User: The target is a DUF5675 family protein from Flavobacterium psychrophilum: MENKAFLRRFLKTDYYTLGKLQLFNAGNKMIYECYTMELPYNDNQHAISCIPAGSYEVIFNISPKFGEGYLVKNVINRSSILFHTGNYPRDTHGCLLVADNYDLKNPYENSCLINSKRAMNRLLSINVKNFTLKITELC

The starting antibody Fv, with chains H: and L: each numbered sequentially, is: VH: QVQLVQSGAEVKKPGASVKVSCKASGYTFTTYYMHWVRQAPGQGLEWMGRIILSNRDTKYAPRLQDRVTMTRDTSTSTVYMELSSLRSEDTAVYYCARYFYATLDYWGQGTTVTVSS VL: DVVMTQSPLSLPVTLGQPASISCKSSQSFDEFIEVQLLNWFQQRPGQSPRRLIYEASKRASGVPDRFSGSGSGTDFTLKISRVEAEDVGVYYCMQHDDTLVTFGQGTRLEIK

This is the structural model for those sequences.
Amino acid sequence: MENKAFLRRFLKTDYYTLGKLQLFNAGNKMIYECYTMELPYNDNQHAISCIPAGSYEVIFNISPKFGEGYLVKNVINRSSILFHTGNYPRDTHGCLLVADNYDLKNPYENSCLINSKRAMNRLLSINVKNFTLKITELC
Amino acid sequence: QVQLVQSGAEVKKPGASVKVSCKASGYTFTTYYMHWVRQAPGQGLEWMGRIILSNRDTKYAPRLQDRVTMTRDTSTSTVYMELSSLRSEDTAVYYCARYFYATLDYWGQGTTVTVSS
Amino acid sequence: DVVMTQSPLSLPVTLGQPASISCKSSQSFDEFIEVQLLNWFQQRPGQSPRRLIYEASKRASGVPDRFSGSGSGTDFTLKISRVEAEDVGVYYCMQHDDTLVTFGQGTRLEIK
């Protein structure tokens, strides 16, 4: 029995991709929900692309740069893909930014996340050691 | 209030093209995607495709991919669907519908397109 | 390709009685109920479709509480607890994946 997360990418722009992340415990109860912001998909290229849709393992991790967090493992040709805090697309080089909400702007480059630190703290407070992550793109 | 207002009914001959417009109001136009759905007389709903309004990316139903084009004009908040090489089976009511997060929350009033010789 | 199959296709109902409409998907998505993106639409005679249910079980704004949705995986149900005259019309389920959007063939609800 395992914890499972689903990330549904629902809004694509030239500047970012928004998604909704839902994490379920082994009993199929939702224990966490947030929005995500990633870069647009650009052929999984380092620093300019979000990671491919698909299934991944995610583990609790302590990194020198971000401290406590969650590491997405086994991303082909990528390393150090984390869930972490940030407010703008420019705050990521391919990682998944978490937030409680978002504020979409015109032009889109000025769009931002709301309460990213609170969302990350909520994720850490669930005290889950690992989970599977399925990333899908809605049509 | 969100409104989607479509262009008026059209009568076309086989082989012609039709371009239906859908003008959006009451929200930030480019924040959402727009889908097109058609309904032949007495039949169910058939998805035709969608356009991402922020960047013009399109995805079309495979049966229509060679004949359908979706475009938009952000200055007028208007989406267009053009269907070429019309056949009698293209006779239908054509709907635009606003998409956000896995659902179609607002629909246009429909545009009747009749293809007859 | 995902196929959405509705049953029954025609549903005569006595006013005030319950109605139930089934929608089955040809492909199984993950079975977690909270991730089901199944929609139900109502099309009254001569009108555009309107949204009734999204995310399998959430009622859209302005939809009476006599409408409810349930189900997961491949099997979904729309229920009307007490059918009223205004409920006459055709009901469609809709689901999508990362490539296509698919509607069920529709269920015509009639008052007998």

Model: All structures and binding effects here are computed rather than measured, and may be mistaken.

User: What does H:Y33I + L:D98Q + L:L100Q do as a first step?

Model: It is predicted to diminish binding sharply. In the starting design, our reference, H:Y33 in CDR-H1 rests against target L11 and hydrogen-bonds to the K12 backbone, while both CDR-L3 residues only graze the target's C-terminus. Isoleucine cannot make that bond, a plausible cause, but the mutations come together and the variant has no reliable pose.

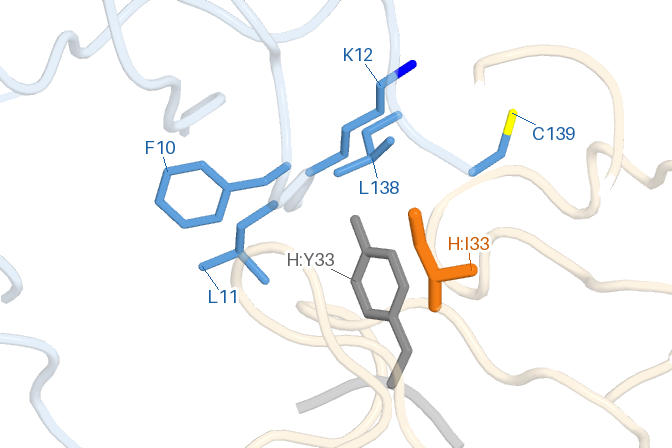
H:Y33I near target L11 and K12, with the old side chain gray, the new one orange and target residues blue. Only one of the repeated predictions is pictured each time, with dashes for its possible hydrogen bonds; the text counts only contacts that most of the models share.

User: And H:Y101S?

Model: Predicted affinity is far lower. This CDR-H3 tyrosine lies against target F10, K20 and L138. The variant cannot be placed confidently, but serine is probably too small to cover that surface.

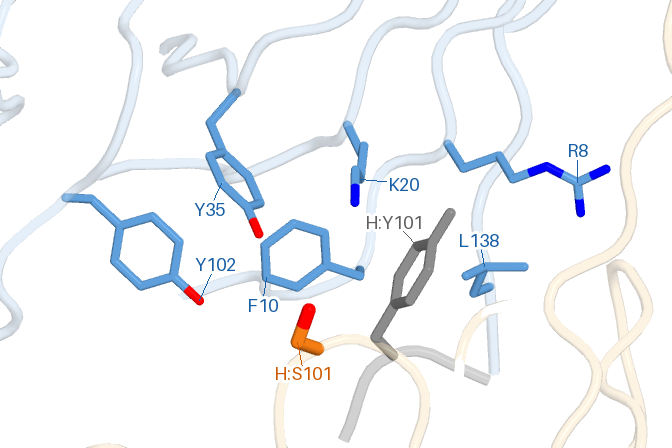
H:Y101S beside target F10, K20 and L138.

User: What about H:T31S + L:E34A + L:D97A?

Model: It scores below the reference. H:S31 still touches target L104, but both it and H:T30 lose their backbone hydrogen bonds to Y108. L:E34 has no steady contact to lose, and L:A97 gives up only faint ones with E137 and C139. A looser CDR-H1 may be responsible.

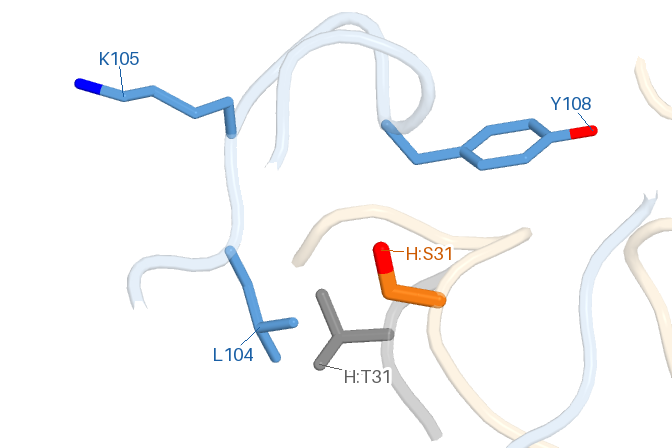
H:T31S with target L104 and Y108.

User: How does L:V35G + L:D97T fare?

Model: The modelled interaction gets stronger, making this the reference. In CDR-L1, glycine gives up valine's packing on target F6 and R8, now just brushing R8. In CDR-L3, L:T97 forms a backbone-to-backbone hydrogen bond with C139. Elsewhere, H:Y99 bonds to the F10 backbone, H:T28 reaches N106 and H:S54 reaches T13. Removing a negative charge near target E137 might help, though neither mutation is isolated.

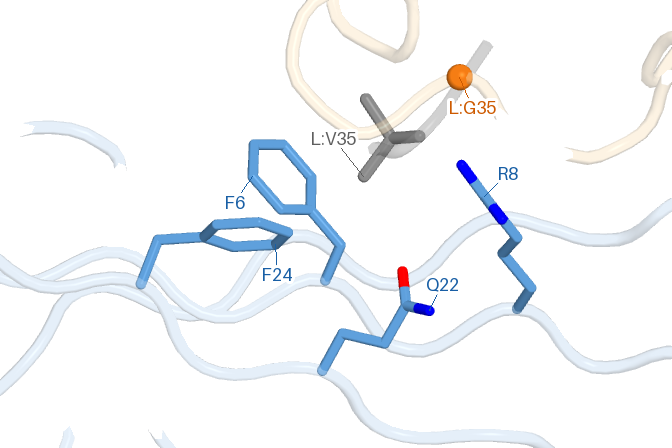
L:V35G near target F6 and R8.

User: What happens with H:A102L + L:E55W?

Model: The pair scores far below the new reference, with no dependable pose. Tryptophan removes the salt bridge from L:E55 in CDR-L2 to target K20, and leucine adds bulk where H:A102 skims L138. Lost charge pairing or crowding could each explain it.

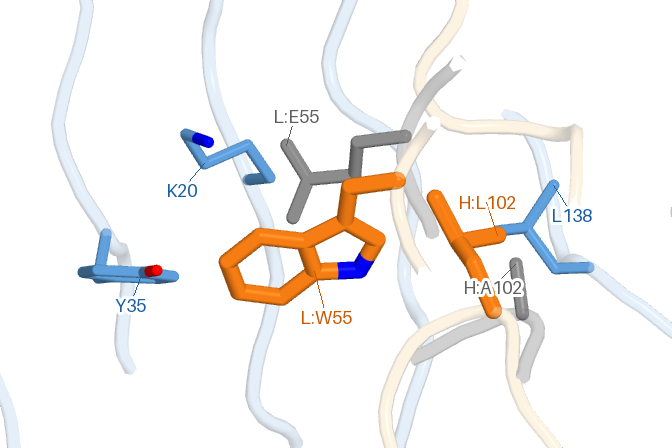
H:A102L + L:E55W around target K20, Y35 and L138.

User: And L:E31D?

Model: Predicted affinity is essentially unchanged, so the reference stays. The glutamate has no stable partner, whereas aspartate touches target F6 and forms a salt bridge with K134. L:I33 also gains R8, while H:T28 loses N106. The new contacts bring no evident net benefit.

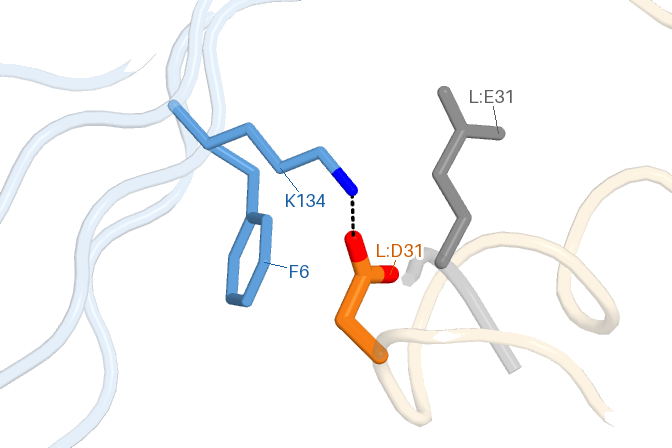
L:E31D near target F6 and K134, with the old binder laid onto the new pose.

User: What comes of H:I52N + H:S54I + H:D57L?

Model: The modelled interaction gets weaker. In CDR-H2, H:N52 turns a faint contact with target K12 into a hydrogen bond to its backbone, H:I54 meets T13 and Y108 as serine does, and position 57 remains unengaged. However, H:T30 loses its packing and backbone bond to Y108, H:T28 loses N106, and L:E55 approaches the similarly charged E33. These costs may outweigh the new bond.

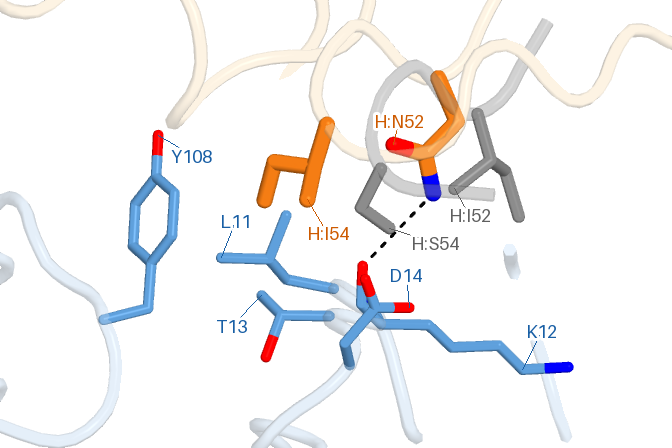
H:I52N + H:S54I beside target K12, T13 and Y108.

User: How about H:T31I + L:F32G + L:H96F?

Model: This step is predicted to boost binding and is carried forward. H:I31 keeps threonine's contact with target L104 and adds packing and a backbone hydrogen bond to Y108. H:F100 also reaches L104, and L:G35 gains a backbone bond to R8. Light position 32 has no steady contact either way, while L:F96 loses histidine's contacts with L138 and C139. Isoleucine plausibly suits the hydrophobic L104 and Y108 patch, but cannot take sole credit.

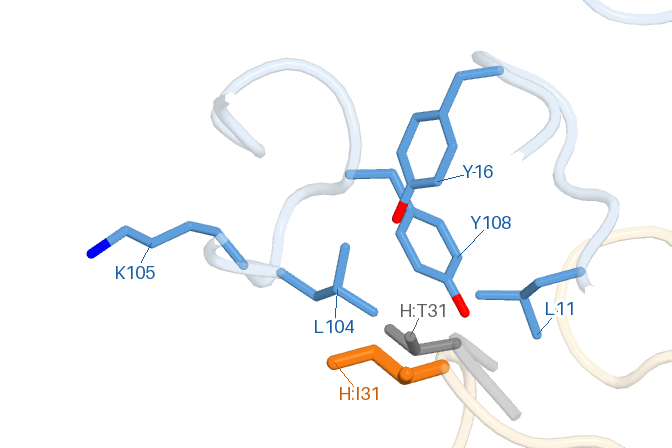
H:T31I among target L11, L104 and Y108.

User: What does H:Y33M + L:I33Y + L:T99I do?

Model: Predicted affinity is much lower, and no trustworthy pose emerges. Methionine cannot reproduce the bond from H:Y33 to target K12. Tyrosine might also crowd F24 and N28, where L:I33 sits, while L:T99 has only a glancing contact with C139. Their effects cannot be separated.

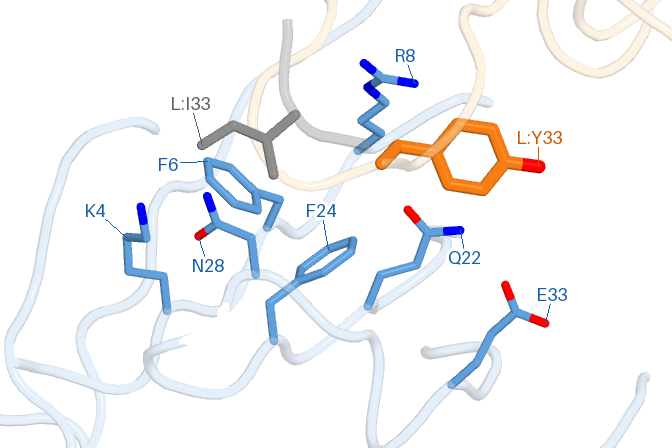
L:I33Y near target F24 and N28, with the variant laid onto the earlier design's pose.

User: And H:S54R + H:N55H + L:L100N?

Model: That scores far below the reference. H:S54 fits against target T13 and Y108, H:N55 skims T13 and D14, and L:L100 grazes C139. Larger CDR-H2 residues may not fit, but without a reliable pose the cause is unclear.

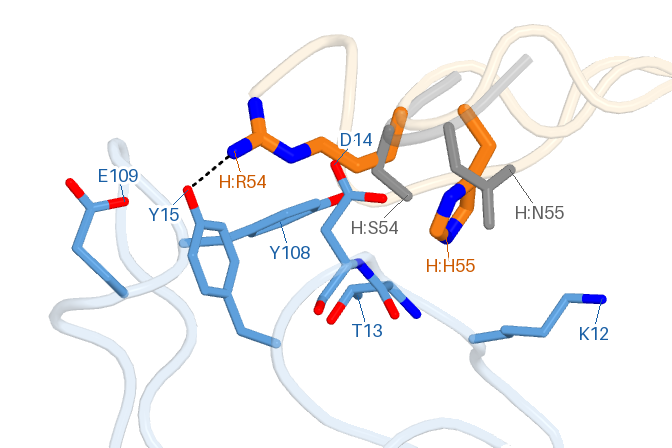
H:S54R + H:N55H beside target T13, D14 and Y108.

User: What about H:Y33Q alone?

Model: It is predicted to diminish binding greatly, leaving the pose uncertain. Glutamine can donate a hydrogen bond, but presumably lacks the reach and flat ring that let tyrosine engage both target L11 and the K12 backbone.

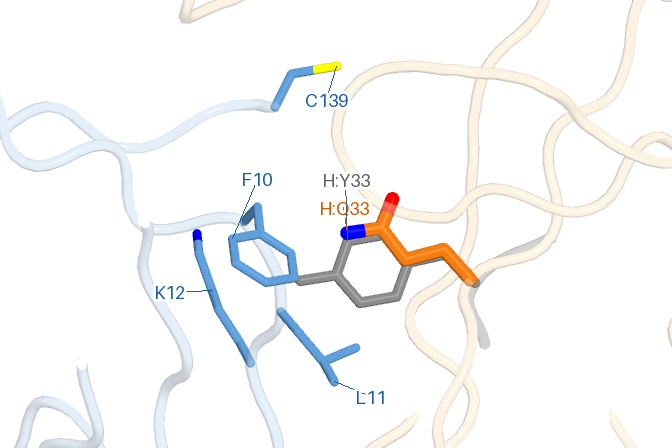
H:Y33Q with target F10, L11 and K12.

User: How does H:I31V + H:N55D compare?

Model: Predicted affinity is lower. Valine retains target L104 but loses the packing and backbone bond to Y108, and the H:T30 backbone bond goes too. Aspartate replaces a faint contact with a negative charge close to D14. Either change could contribute.

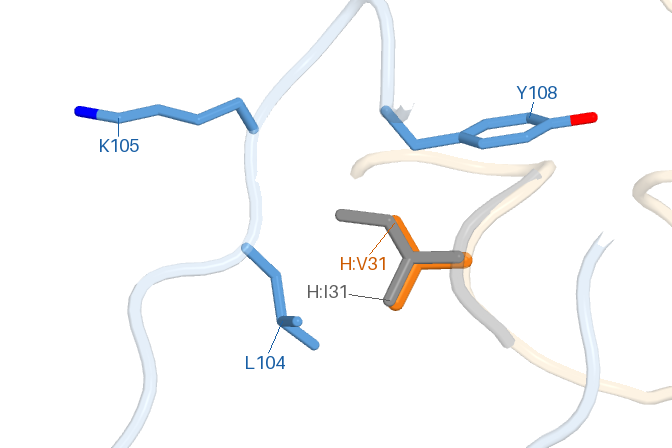
H:I31V near target L104 and Y108.

User: What happens with L:G35D?

Model: It scores above the reference and replaces it. Aspartate keeps glycine's backbone hydrogen bonds to target R8 and Q22, adding a salt bridge to K20 plus packing and another hydrogen bond with Q22. These gains on the target's strands apparently outweigh the nearby negative E33 and the lost contact between L:L37 and L138. L:K58 also no longer sits close to the positive K20.

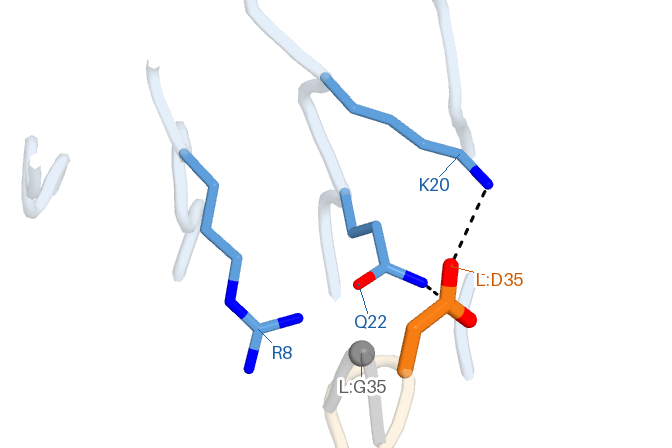
L:G35D among target R8, K20 and Q22.

User: And H:Y33F?

Model: The modelled interaction gets much weaker. Phenylalanine still lies against target L11, but without the hydroxyl it loses the bond to the K12 backbone. Added contacts from H:I31 to Y108 and L:L37 to L138 do not compensate. This suggests the ring alone is insufficient, consistent with the other replacements here.

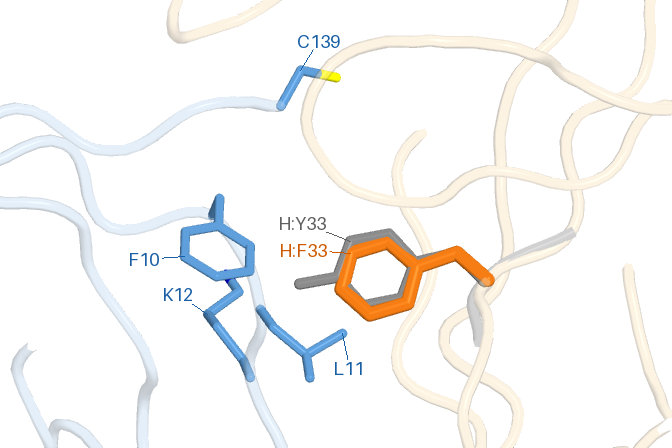
H:Y33F beside target L11 and K12.

User: Which design is best overall?

Model: The one carrying H:T31I + L:F32G + L:V35D + L:H96F + L:D97T. Its predicted affinity is far higher than the start's, and its interface is confidently modelled: VH: QVQLVQSGAEVKKPGASVKVSCKASGYTFTIYYMHWVRQAPGQGLEWMGRIILSNRDTKYAPRLQDRVTMTRDTSTSTVYMELSSLRSEDTAVYYCARYFYATLDYWGQGTTVTVSS VL: DVVMTQSPLSLPVTLGQPASISCKSSQSFDEGIEDQLLNWFQQRPGQSPRRLIYEASKRASGVPDRFSGSGSGTDFTLKISRVEAEDVGVYYCMQFTDTLVTFGQGTRLEIK

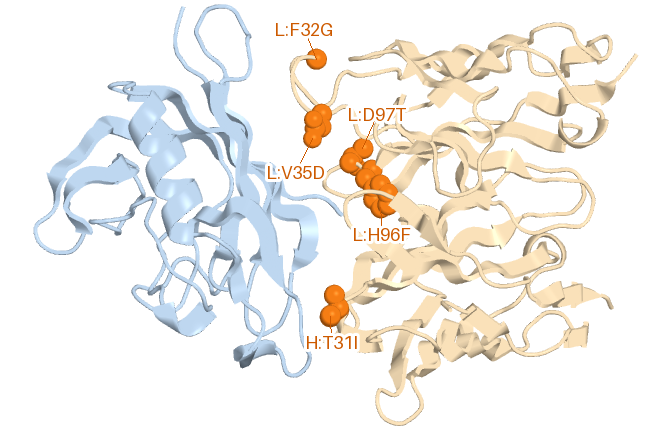
The whole final complex, with the target pale blue, the binder pale orange and side chains that differ from the start as orange spheres.

User: What does this target want from a binder?

Model: The predictions favor an aromatic core: tyrosine at H:33 for target L11 and the K12 backbone, H:Y101 against F10, and H:F100 across F10, L11, Y102 and L104. Beside it, they favor hydrophobic H:I31 on L104 and H:T30 bonded to Y108.

On the light chain, they favor acidic CDR-L1 residues facing the target's basic ones, most clearly L:D35 with K20, alongside L:D30 with R8 and L:E31 with K4. The L:T97 backbone holds C139.

They disfavor replacing H:Y33 or shrinking H:Y101 to serine. Less certainly, since those mutations come in groups, they disfavor loosening CDR-H1 from Y108, adding bulk at H:54, H:102 or L:55, and placing an acid beside target D14.